# Designing an antibody against dynein light chain roadblock-type 2

An aspartate in a loop sits at the centre of this site on dynein light chain roadblock-type 2 from Oreochromis niloticus. The binder is an antibody Fv. All structures and outcomes here are model predictions, not experimental results.

Target: MFLVEQGEEVEAQMKRIEATKGVIGTLVVDPDGVPIRSTLDQSMTLQYAGQLRQLVILARSAVRDIDPQNDLSALRVRSKSNEIIVVTENNYLVIGIQKLPEPDISMSREVGVLAVLQHPFLSA

Starting design: VH: QVQLQQSGADLVRPGASVKLSCTASGFLIMFNIIHWVKQRPEQGLEWIGRIEPADGITKYAPKFQDKATLTADTSSNTAYLQLSSLTSEDTAVYYCGRFTPDLSWGQGTTLTVSS VL: DIVMTQSQKLMSTSVGDRVSITCKASQIFTKLLAWYQQKPGQSPKPLIYLASIRFTGVPDRFTGSGSGTDFTLTINNVQSDDLADYFCLQRYQLPLTFGAGTKLELK

Predicted structure:
């Protein structure tokens, strides 16, 4: 598969991610782990690229070990303040960092429960 | 200290095979693509191929498809370049490398093919 | 294959000069271009990646520029330690390909 064709699809994905509400950063990482596009400063770009590449490799290995006919297509990492979304495309990583919306805490004991209940595996 | 340490110089006869090694320290090769490059004074630098050690996936330059075999052993953190059916054209310095912003190449292995 | 052409094989210069080394690609590609420095008996040392970003520890007198097919490594205030061979590398398309190199030497 040509890098030229991958560049066009990657660029389209980047534009969709950049237009999404709450997105505070985007990166593209090539197969060697080199960040080729980033909205972040250089220090943060290198840190995100390196850490997320290692996570993707481990996640891909786990997915394939569980089902050898399957493959990793995306990884979602939710932390306290943001969600990092990594889409894999021919060993390129397209990364979006999205600030999480502030929860409604009018019923304070439910803030933690709402986060758990809204987790994708629970809603399915 | 992130580095790639390559095996020592080798002198071999035509027709033989040789296996060159490249051991990483300070990082795990399973998280990296390892590239191999051939250097001769008149021919410059030529990319041989690359290996993704986690999956064993390899890509080769067409010129080296029938000459080179790339392997890796993640437990020893070592990548290997095997060259077969050696000729005088295989006399060169061979480098392994990780093409990231914070690392360059190993120190090189000089291979001499002489009858 | 993408051919990378460094038209100047040898450049003579003096300490303190500004030197520009060019690399031309046989087709348009993105900024996946790197520059390396190599001294006799040593492995290549990285200088620039993504056409213009310095590797860690590279002095700011080294700058990279260019896009499309035309790329330039500029060395400002050349020092004796900068006398070496300089190669470009394209990482846009397999097989990866290098320029033939430009040797920088003293007049």
């Amino acid at each position: 598969m040509f890098l030229v064709e991958q560049g066009e699809e990657v660029e389209a994905q980047m534009k969709r991610i950049e237009a999404t509400k709450g997105v505070i950063g985007t990166l593209v990482v090539d197969p060697d782990g080199v960040p080729i596009r980033s909205t972040l400063d250089q220090s943060m770009t290198l840190q995100y690229a390196g850490q997320l590449r290692q996570l993707v490799i481990l996640a891909r290995s786990a997915v394939r070990d569980i089902d050898p006919q399957n493959d990793l297509s995306a990884l979602r990492v939710r932390s306290k303040s943001n969600e990092i979304i990594v889409v894999t495309e021919n060993n390129y990583l397209v990364i979006g960092i999205q600030k999480l919306p502030e929860p409604d805490i009018s019923m304070s004991r439910e803030v933690g429960v709402l986060a758990v209940l809204q987790h994708p595996f629970l809603s399915a | 200290q992130v580095q790639l340490q390559q095996s020592g110089a080798d002198l071999v006869r035509p027709g033989a095979s040789v296996k060159l090694s490249c051991t990483a320290s300070g990082f795990l090769i399973m998280f990296n693509i390892i590239h191999w490059v051939k250097q001769r004074p008149e021919q410059g630098l030529e990319w041989i191929g690359r290996i993704e050690p986690a999956d064993g996936i390899t890509k080769y330059a067409p010129k080296f498809q029938d000459k080179a075999t790339l392997t890796a052993d993640t437990s020893s953190n070592t990548a290997y370049l095997q060259l077969s059916s050696l000729t005088s054209e295989d006399t060169a310095v061979y480098y392994c490398g990780r093409f990231t912003p914070d690392l360059s190449w190993g120190q090189g292995t000089t291979l001499t093919v002489s009858s | 294959d993408i051919v990378m052409t460094q038209s100047q094989k040898l450049m003579s210069t003096s300490v303190g000069d500004r030197v520009s080394i060019t690399c031309k690609a046989s087709q348009i590609f993105t900024k996946l271009l790197a520059w390396y420095q190599q001294k006799p008996g040593q492995s290549p040392k990285p200088l620039i990646y993504l056409a213009s970003i310095r590797f860690t520890g590279v002095p700011d007198r080294f700058t990279g520029s260019g896009s499309g097919t035309d790329f330039t490594l500029t060395i400002n205030n050349v020092q004796s330690d900068d006398l070496a061979d300089y190669f470009c590398l394209q990482r846009y398309q397999l097989p990866l390909t290098f320029g033939a190199g430009t040797k920088l030497e003293l007049k």

Numbering runs sequentially along each chain. Binder residues are marked heavy-chain or light-chain; unmarked residues belong to the target, including that aspartate, D32. Each candidate is built from and compared with the parent sequence, the best design so far, which changes only where stated.

## Candidate 1

Heavy-chain I33M and T100L accompany light-chain Y92I. The old residues respectively rest on P31, graze D32 and V34, and lie against V4. Do these replacements disrupt association?

Prediction: Yes, severely. No reliable pose emerges. Crowding near the D32 loop is possible, but no replacement is isolated.

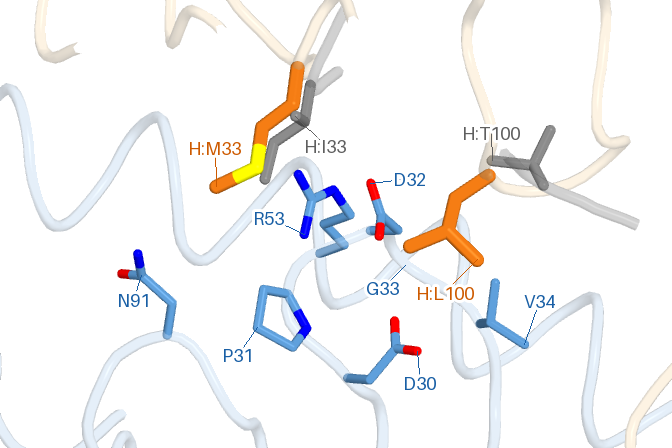
Heavy-chain T100L and I33M overlaid on the parent pose near P31, D32 and V34, with old side chains gray, new ones orange and target residues blue. In every panel, a dashed line is a polar contact in that particular model; a bond that most other predictions lack is treated as absent in the text.

## Candidate 2

Heavy-chain I57E puts an acid at a CDR-H2 position with no lasting target contact. Does it compromise binding?

Prediction: No, it strengthens it. The glutamate makes no lasting contact either, so contacts do not explain the gain. This becomes the parent sequence.

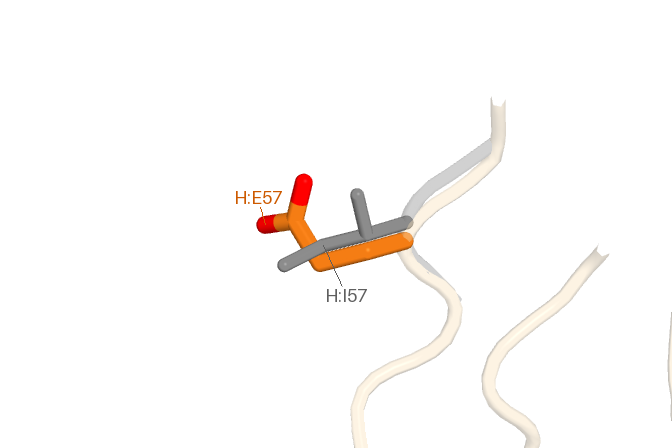
Heavy-chain I57E, with no target residue near enough to draw.

## Candidate 3

Heavy-chain I33L and P101V alter residues touching P31 and the V34/L46 pair, respectively; light-chain L94I alters one without steady contact. Where does this candidate stand against the parent sequence?

Prediction: Far behind, with no dependable pose. All three remain hydrophobic, so shape, or losing proline's constraint on CDR-H3, may be responsible.

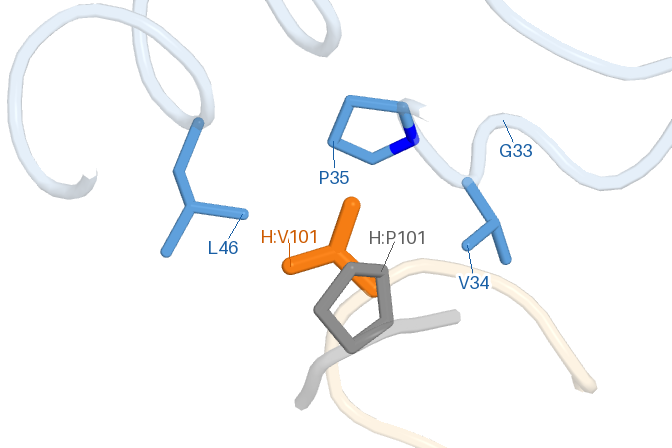
Heavy-chain P101V overlaid on the parent pose near V34 and L46.

## Candidate 4

Heavy-chain T100A trims a CDR-H3 residue that brushes D32 and V34. Is binding stronger or weaker?

Prediction: Much weaker, and the pose becomes uncertain. Such faint contacts hardly explain this; threonine may support the loop's shape in this sequence.

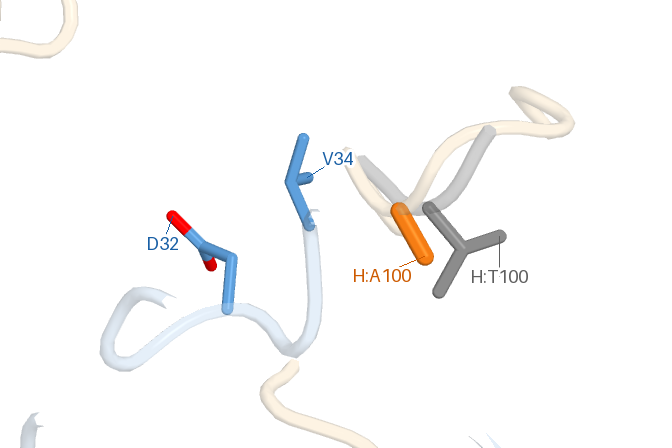
Heavy-chain T100A beside D32 and V34.

## Candidate 5

Heavy-chain I33V shortens the residue on P31, heavy-chain F99P replaces one skimming D32 and V34, and light-chain L96Y changes one lacking steady contact. Is affinity lost or gained?

Prediction: Gained, making this the parent sequence. The valine meets D32, the proline meets D32 and V34, and the tyrosine hydrogen-bonds to D32. Heavy-chain R50 and E52 form salt bridges with D32 and R53, respectively. Heavy-chain F31 loses its backbone hydrogen bond to R53, and heavy-chain P101 leaves V34 and L46. Fuller polar pairing of D32 plausibly outweighs these losses, though the replacements share the credit.

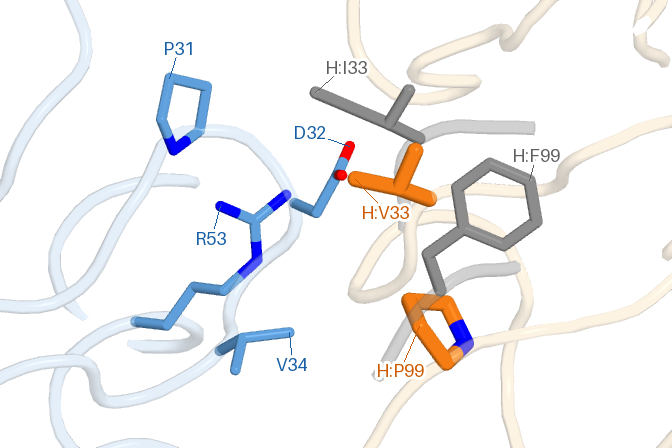
Heavy-chain I33V and F99P near P31, D32, V34 and R53.

## Candidate 6

Heavy-chain V33A shrinks a D32 contact. Light-chain R91L replaces the arginine salt-bridged to D30 and D32, and light-chain Y92L the ring on L3. Does binding improve or worsen?

Prediction: It worsens greatly, leaving no trustworthy pose. Leucine cannot balance two carboxylates, making the missing arginine a likely contributor.

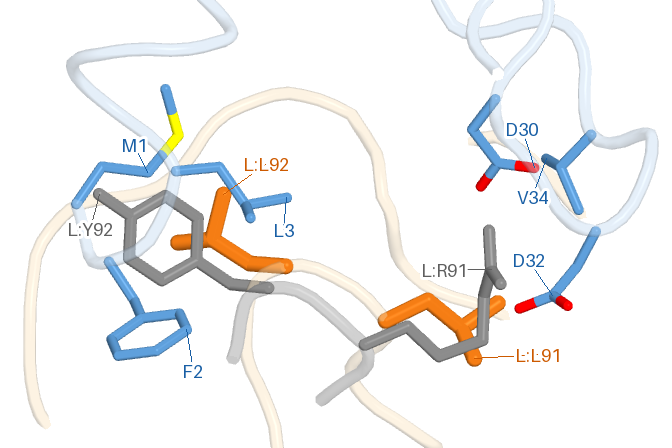
Light-chain R91L and Y92L near L3, D30 and D32.

## Candidate 7

Heavy-chain N32L and E57Y replace polar residues that graze R53 and N91, respectively. Is association disrupted?

Prediction: Yes, it is weakened. Both new residues still only graze those neighbours. Heavy-chain F31 regains its hydrogen bond and heavy-chain P101 its L46 contact, but heavy-chain E52 loses its R53 salt bridge and heavy-chain T100 leaves G33 and V34. The cost appears indirect.

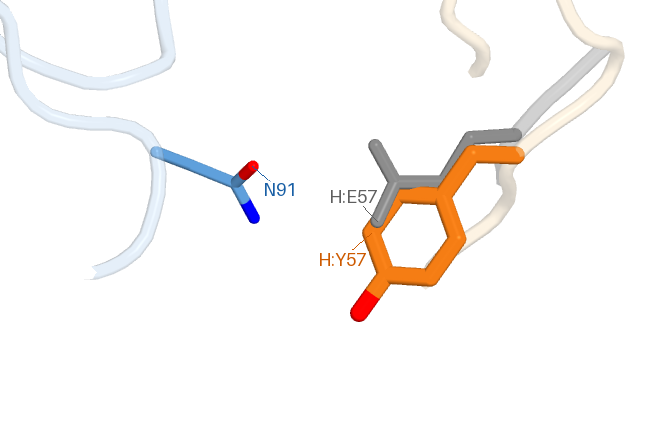
Heavy-chain E57Y beside N91.

## Candidate 8

Heavy-chain V33W and H35R enlarge residues that respectively touch and hydrogen-bond to D32. Light-chain T30L changes one brushing M1 and F2. Is binding compromised?

Prediction: Yes, badly, with no settled pose. Arginine complements aspartate in charge, but it and tryptophan may overfill the space around D32.

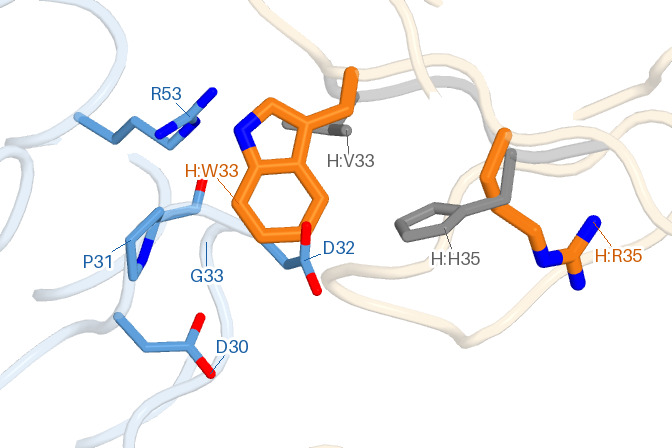
Heavy-chain V33W and H35R overlaid on the parent pose near P31, D32 and R53.

## Candidate 9

Light-chain Y49H changes a framework contact with V34, while light-chain R91Y and Y96L replace the D30/D32 salt-bridge partner and a hydrogen-bond donor to D32. Where does this candidate rank?

Prediction: Far behind the parent sequence, without a reliable pose. D32 probably suffers from losing two polar partners at once.

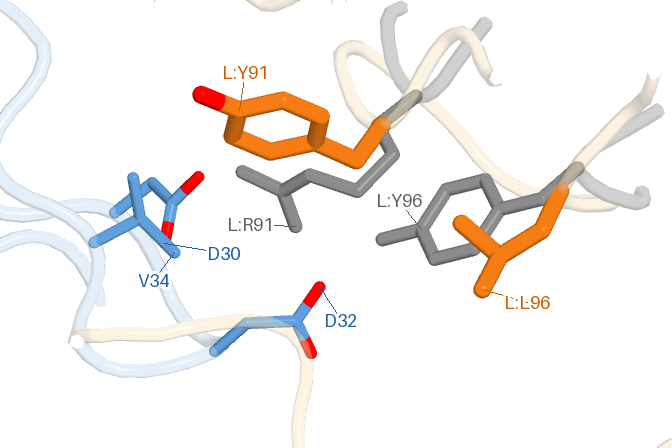
Light-chain R91Y and Y96L overlaid on the parent pose near D30, D32 and V34.

## Candidate 10

Heavy-chain P99F restores phenylalanine where proline contacts D32 and V34. Light-chain K31N changes a residue without steady contact, and light-chain L32N one resting on I36. Stronger or weaker?

Prediction: Stronger, and this becomes the parent sequence. The phenylalanine only skims D32 and V34, light-chain N31 has no steady partner, and light-chain N32 brushes D30 and I36. Heavy-chain P101 recovers L46 while heavy-chain T100 loses V34. These contacts offer no clear explanation.

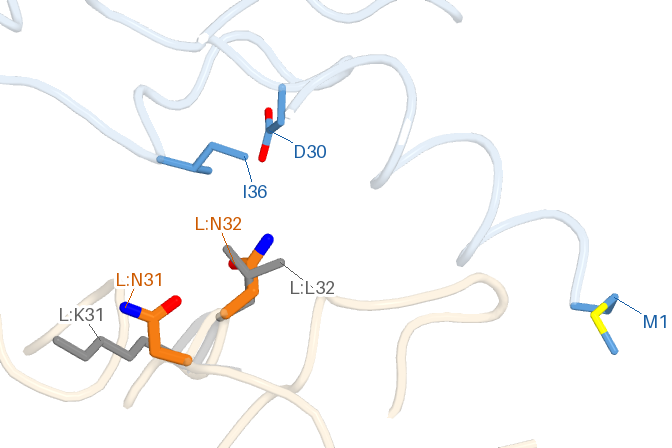
Light-chain L32N and K31N near M1, D30 and I36.

## Candidate 11

Heavy-chain E57I reverts a residue grazing N91. Light-chain Y49D and Y96H replace tyrosines that respectively rest on V34 and hydrogen-bond to D32. Does affinity fall or rise?

Prediction: It falls steeply, and no pose is convincing. An acid probably suits hydrophobic V34 poorly, and histidine may fall short of D32.

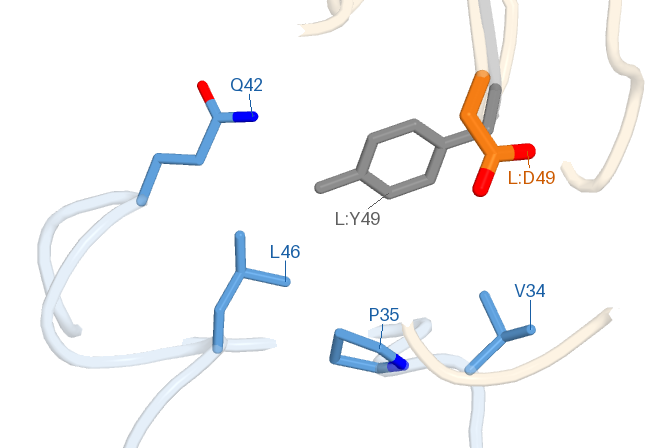
Light-chain Y49D overlaid on the parent pose near V34, Q42 and L46.

## Candidate 12

Heavy-chain V33Y enlarges a D32 contact. Heavy-chain D55F and light-chain R91Y replace residues salt-bridged to R64 and to D30/D32, respectively. Is binding improved or worsened?

Prediction: Greatly worsened, with the pose unresolved. Neutral rings cannot reproduce these charge pairs, and their bulk may add to the cost.

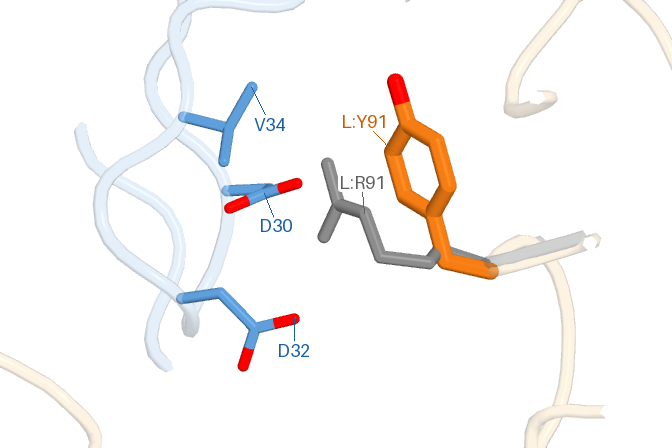
Light-chain R91Y overlaid on the parent pose near D30, D32 and V34.

## Candidate 13

Light-chain R91G and Y96V put small residues in place of the arginine bridging D30 and D32 and the tyrosine bonded to D32. Do they disrupt association?

Prediction: Yes, severely; no dependable pose remains. Added bulk cannot be the cause here, which points to lost polar bonds and packing.

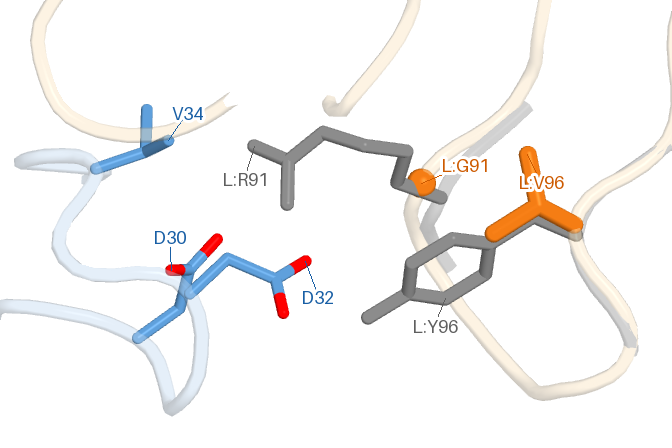
Light-chain R91G and Y96V overlaid on the parent pose near D30, D32 and V34.

## Candidate 14

Heavy-chain T100A trims a residue now lying against G33. Light-chain N32L restores leucine where asparagine brushes D30 and I36. Do they compromise binding?

Prediction: No, they strengthen it, giving a new parent sequence. The alanine fits against G33 and V34, and the leucine against I36. Heavy-chain F31 regains its R53 hydrogen bond and heavy-chain F99 settles on D32, while heavy-chain R50 leaves P31 and heavy-chain P101 leaves L46. Better nonpolar fit may explain the gain. The same alanine fares poorly in candidate 4, so its effect apparently depends on the surrounding sequence.

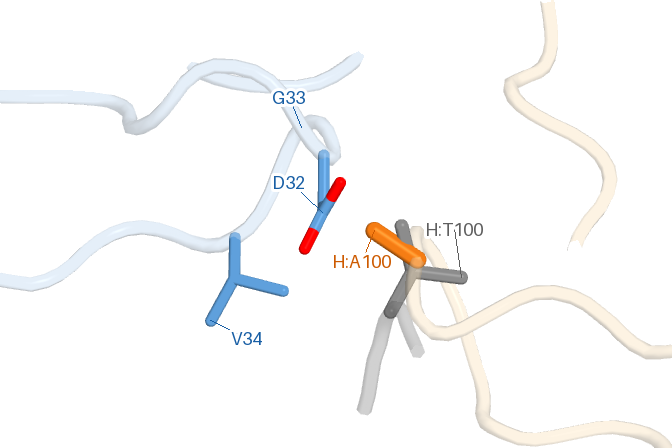
Heavy-chain T100A beside D32, G33 and V34.

## Candidate 15

Light-chain Y49R puts arginine at a position now grazing Q42, while light-chain R91L removes the one pairing with D30 and D32. Where does this leave binding?

Prediction: Far behind the parent sequence, with no credible pose. Net charge is unchanged, suggesting that the arginine's placement matters.

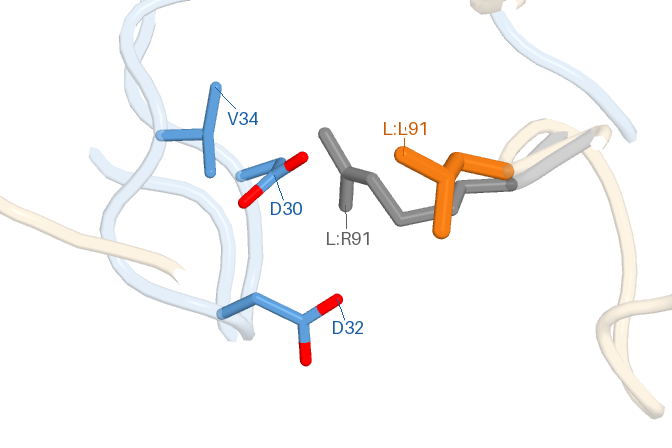
Light-chain R91L overlaid on the parent pose near D30, D32 and V34.

## Candidate 16

Heavy-chain V33I lengthens a D32 contact, and light-chain N31K changes a residue without a steady partner; both restore starting residues. Is binding stronger or weaker?

Prediction: Much weaker. The isoleucine touches D32 and R53, while the lysine finds no steady partner. Slight crowding is conceivable, but the contacts do not explain so large a drop.

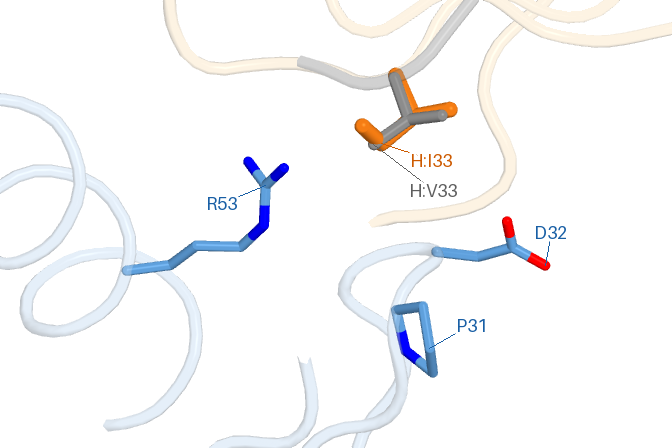
Heavy-chain V33I near P31, D32 and R53.

## Candidate 17

Heavy-chain E52D shortens the acid paired with R53. Light-chain T30L changes a residue skimming M1, F2 and L3, and light-chain L50T one resting on I36. Is affinity lost or gained?

Prediction: Lost. The aspartate keeps the R53 salt bridge, but the leucine merely brushes G7 and R37, and the threonine P35 and I36. Heavy-chain D55 also loses its bridge to R64. That loss and thinner cover of I36 are plausible causes.

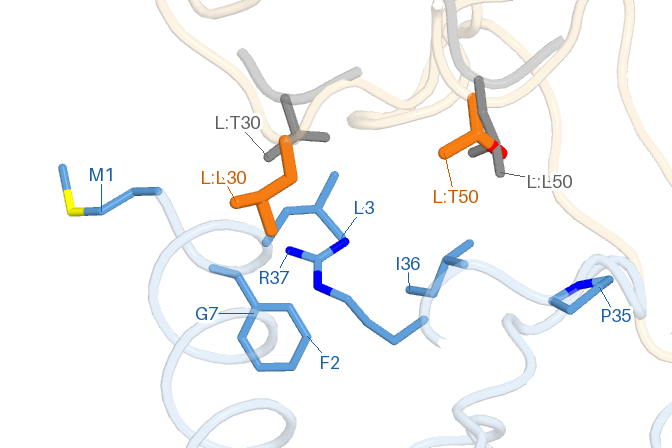
Light-chain T30L and L50T near M1, F2, L3, G7, I36 and R37.

## What the target wants

Candidate 14 is best overall, with a confidently modelled interface and predicted binding far better than the starting design's. It carries heavy-chain I33V, I57E and T100A, and light-chain K31N and L96Y.

Final design: VH: QVQLQQSGADLVRPGASVKLSCTASGFLIMFNVIHWVKQRPEQGLEWIGRIEPADGETKYAPKFQDKATLTADTSSNTAYLQLSSLTSEDTAVYYCGRFAPDLSWGQGTTLTVSS VL: DIVMTQSQKLMSTSVGDRVSITCKASQIFTNLLAWYQQKPGQSPKPLIYLASIRFTGVPDRFTGSGSGTDFTLTINNVQSDDLADYFCLQRYQLPYTFGAGTKLELK

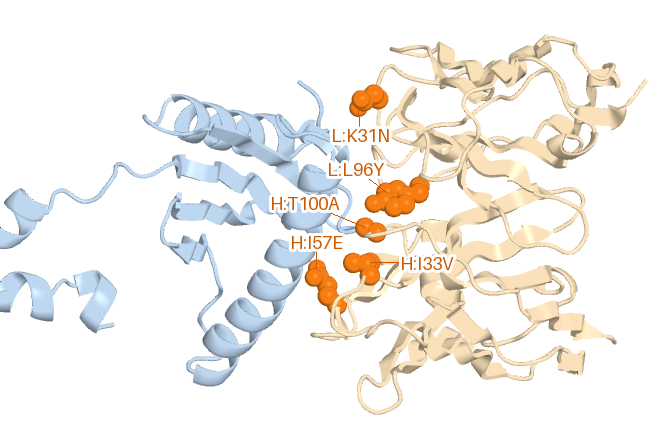
The final complex, with the target pale blue, the binder pale orange and side chains differing from the start as orange spheres.

The predictions favor surrounding D32 with polar partners: positive charges at heavy-chain R50 and light-chain R91, which also pairs with D30, and hydrogen bonds from heavy-chain H35 and light-chain Y96. Compact heavy-chain V33 and A100 fit against this loop, alongside heavy-chain F99.

Farther out, they favor acids at heavy-chain 52 and 55 facing R53 and R64, and glutamate at heavy-chain 57 for reasons unclear. Hydrophobic side chains complete the interface: heavy-chain F31 on Q54, I57 and L58, light-chain L32 and L50 on I36, and light-chain Y92 on L3 and V4.

They disfavor enlarging heavy-chain V33 or replacing light-chain R91 or Y96. Every such candidate falls far behind, although each carries other replacements too, so the individual costs remain inferred.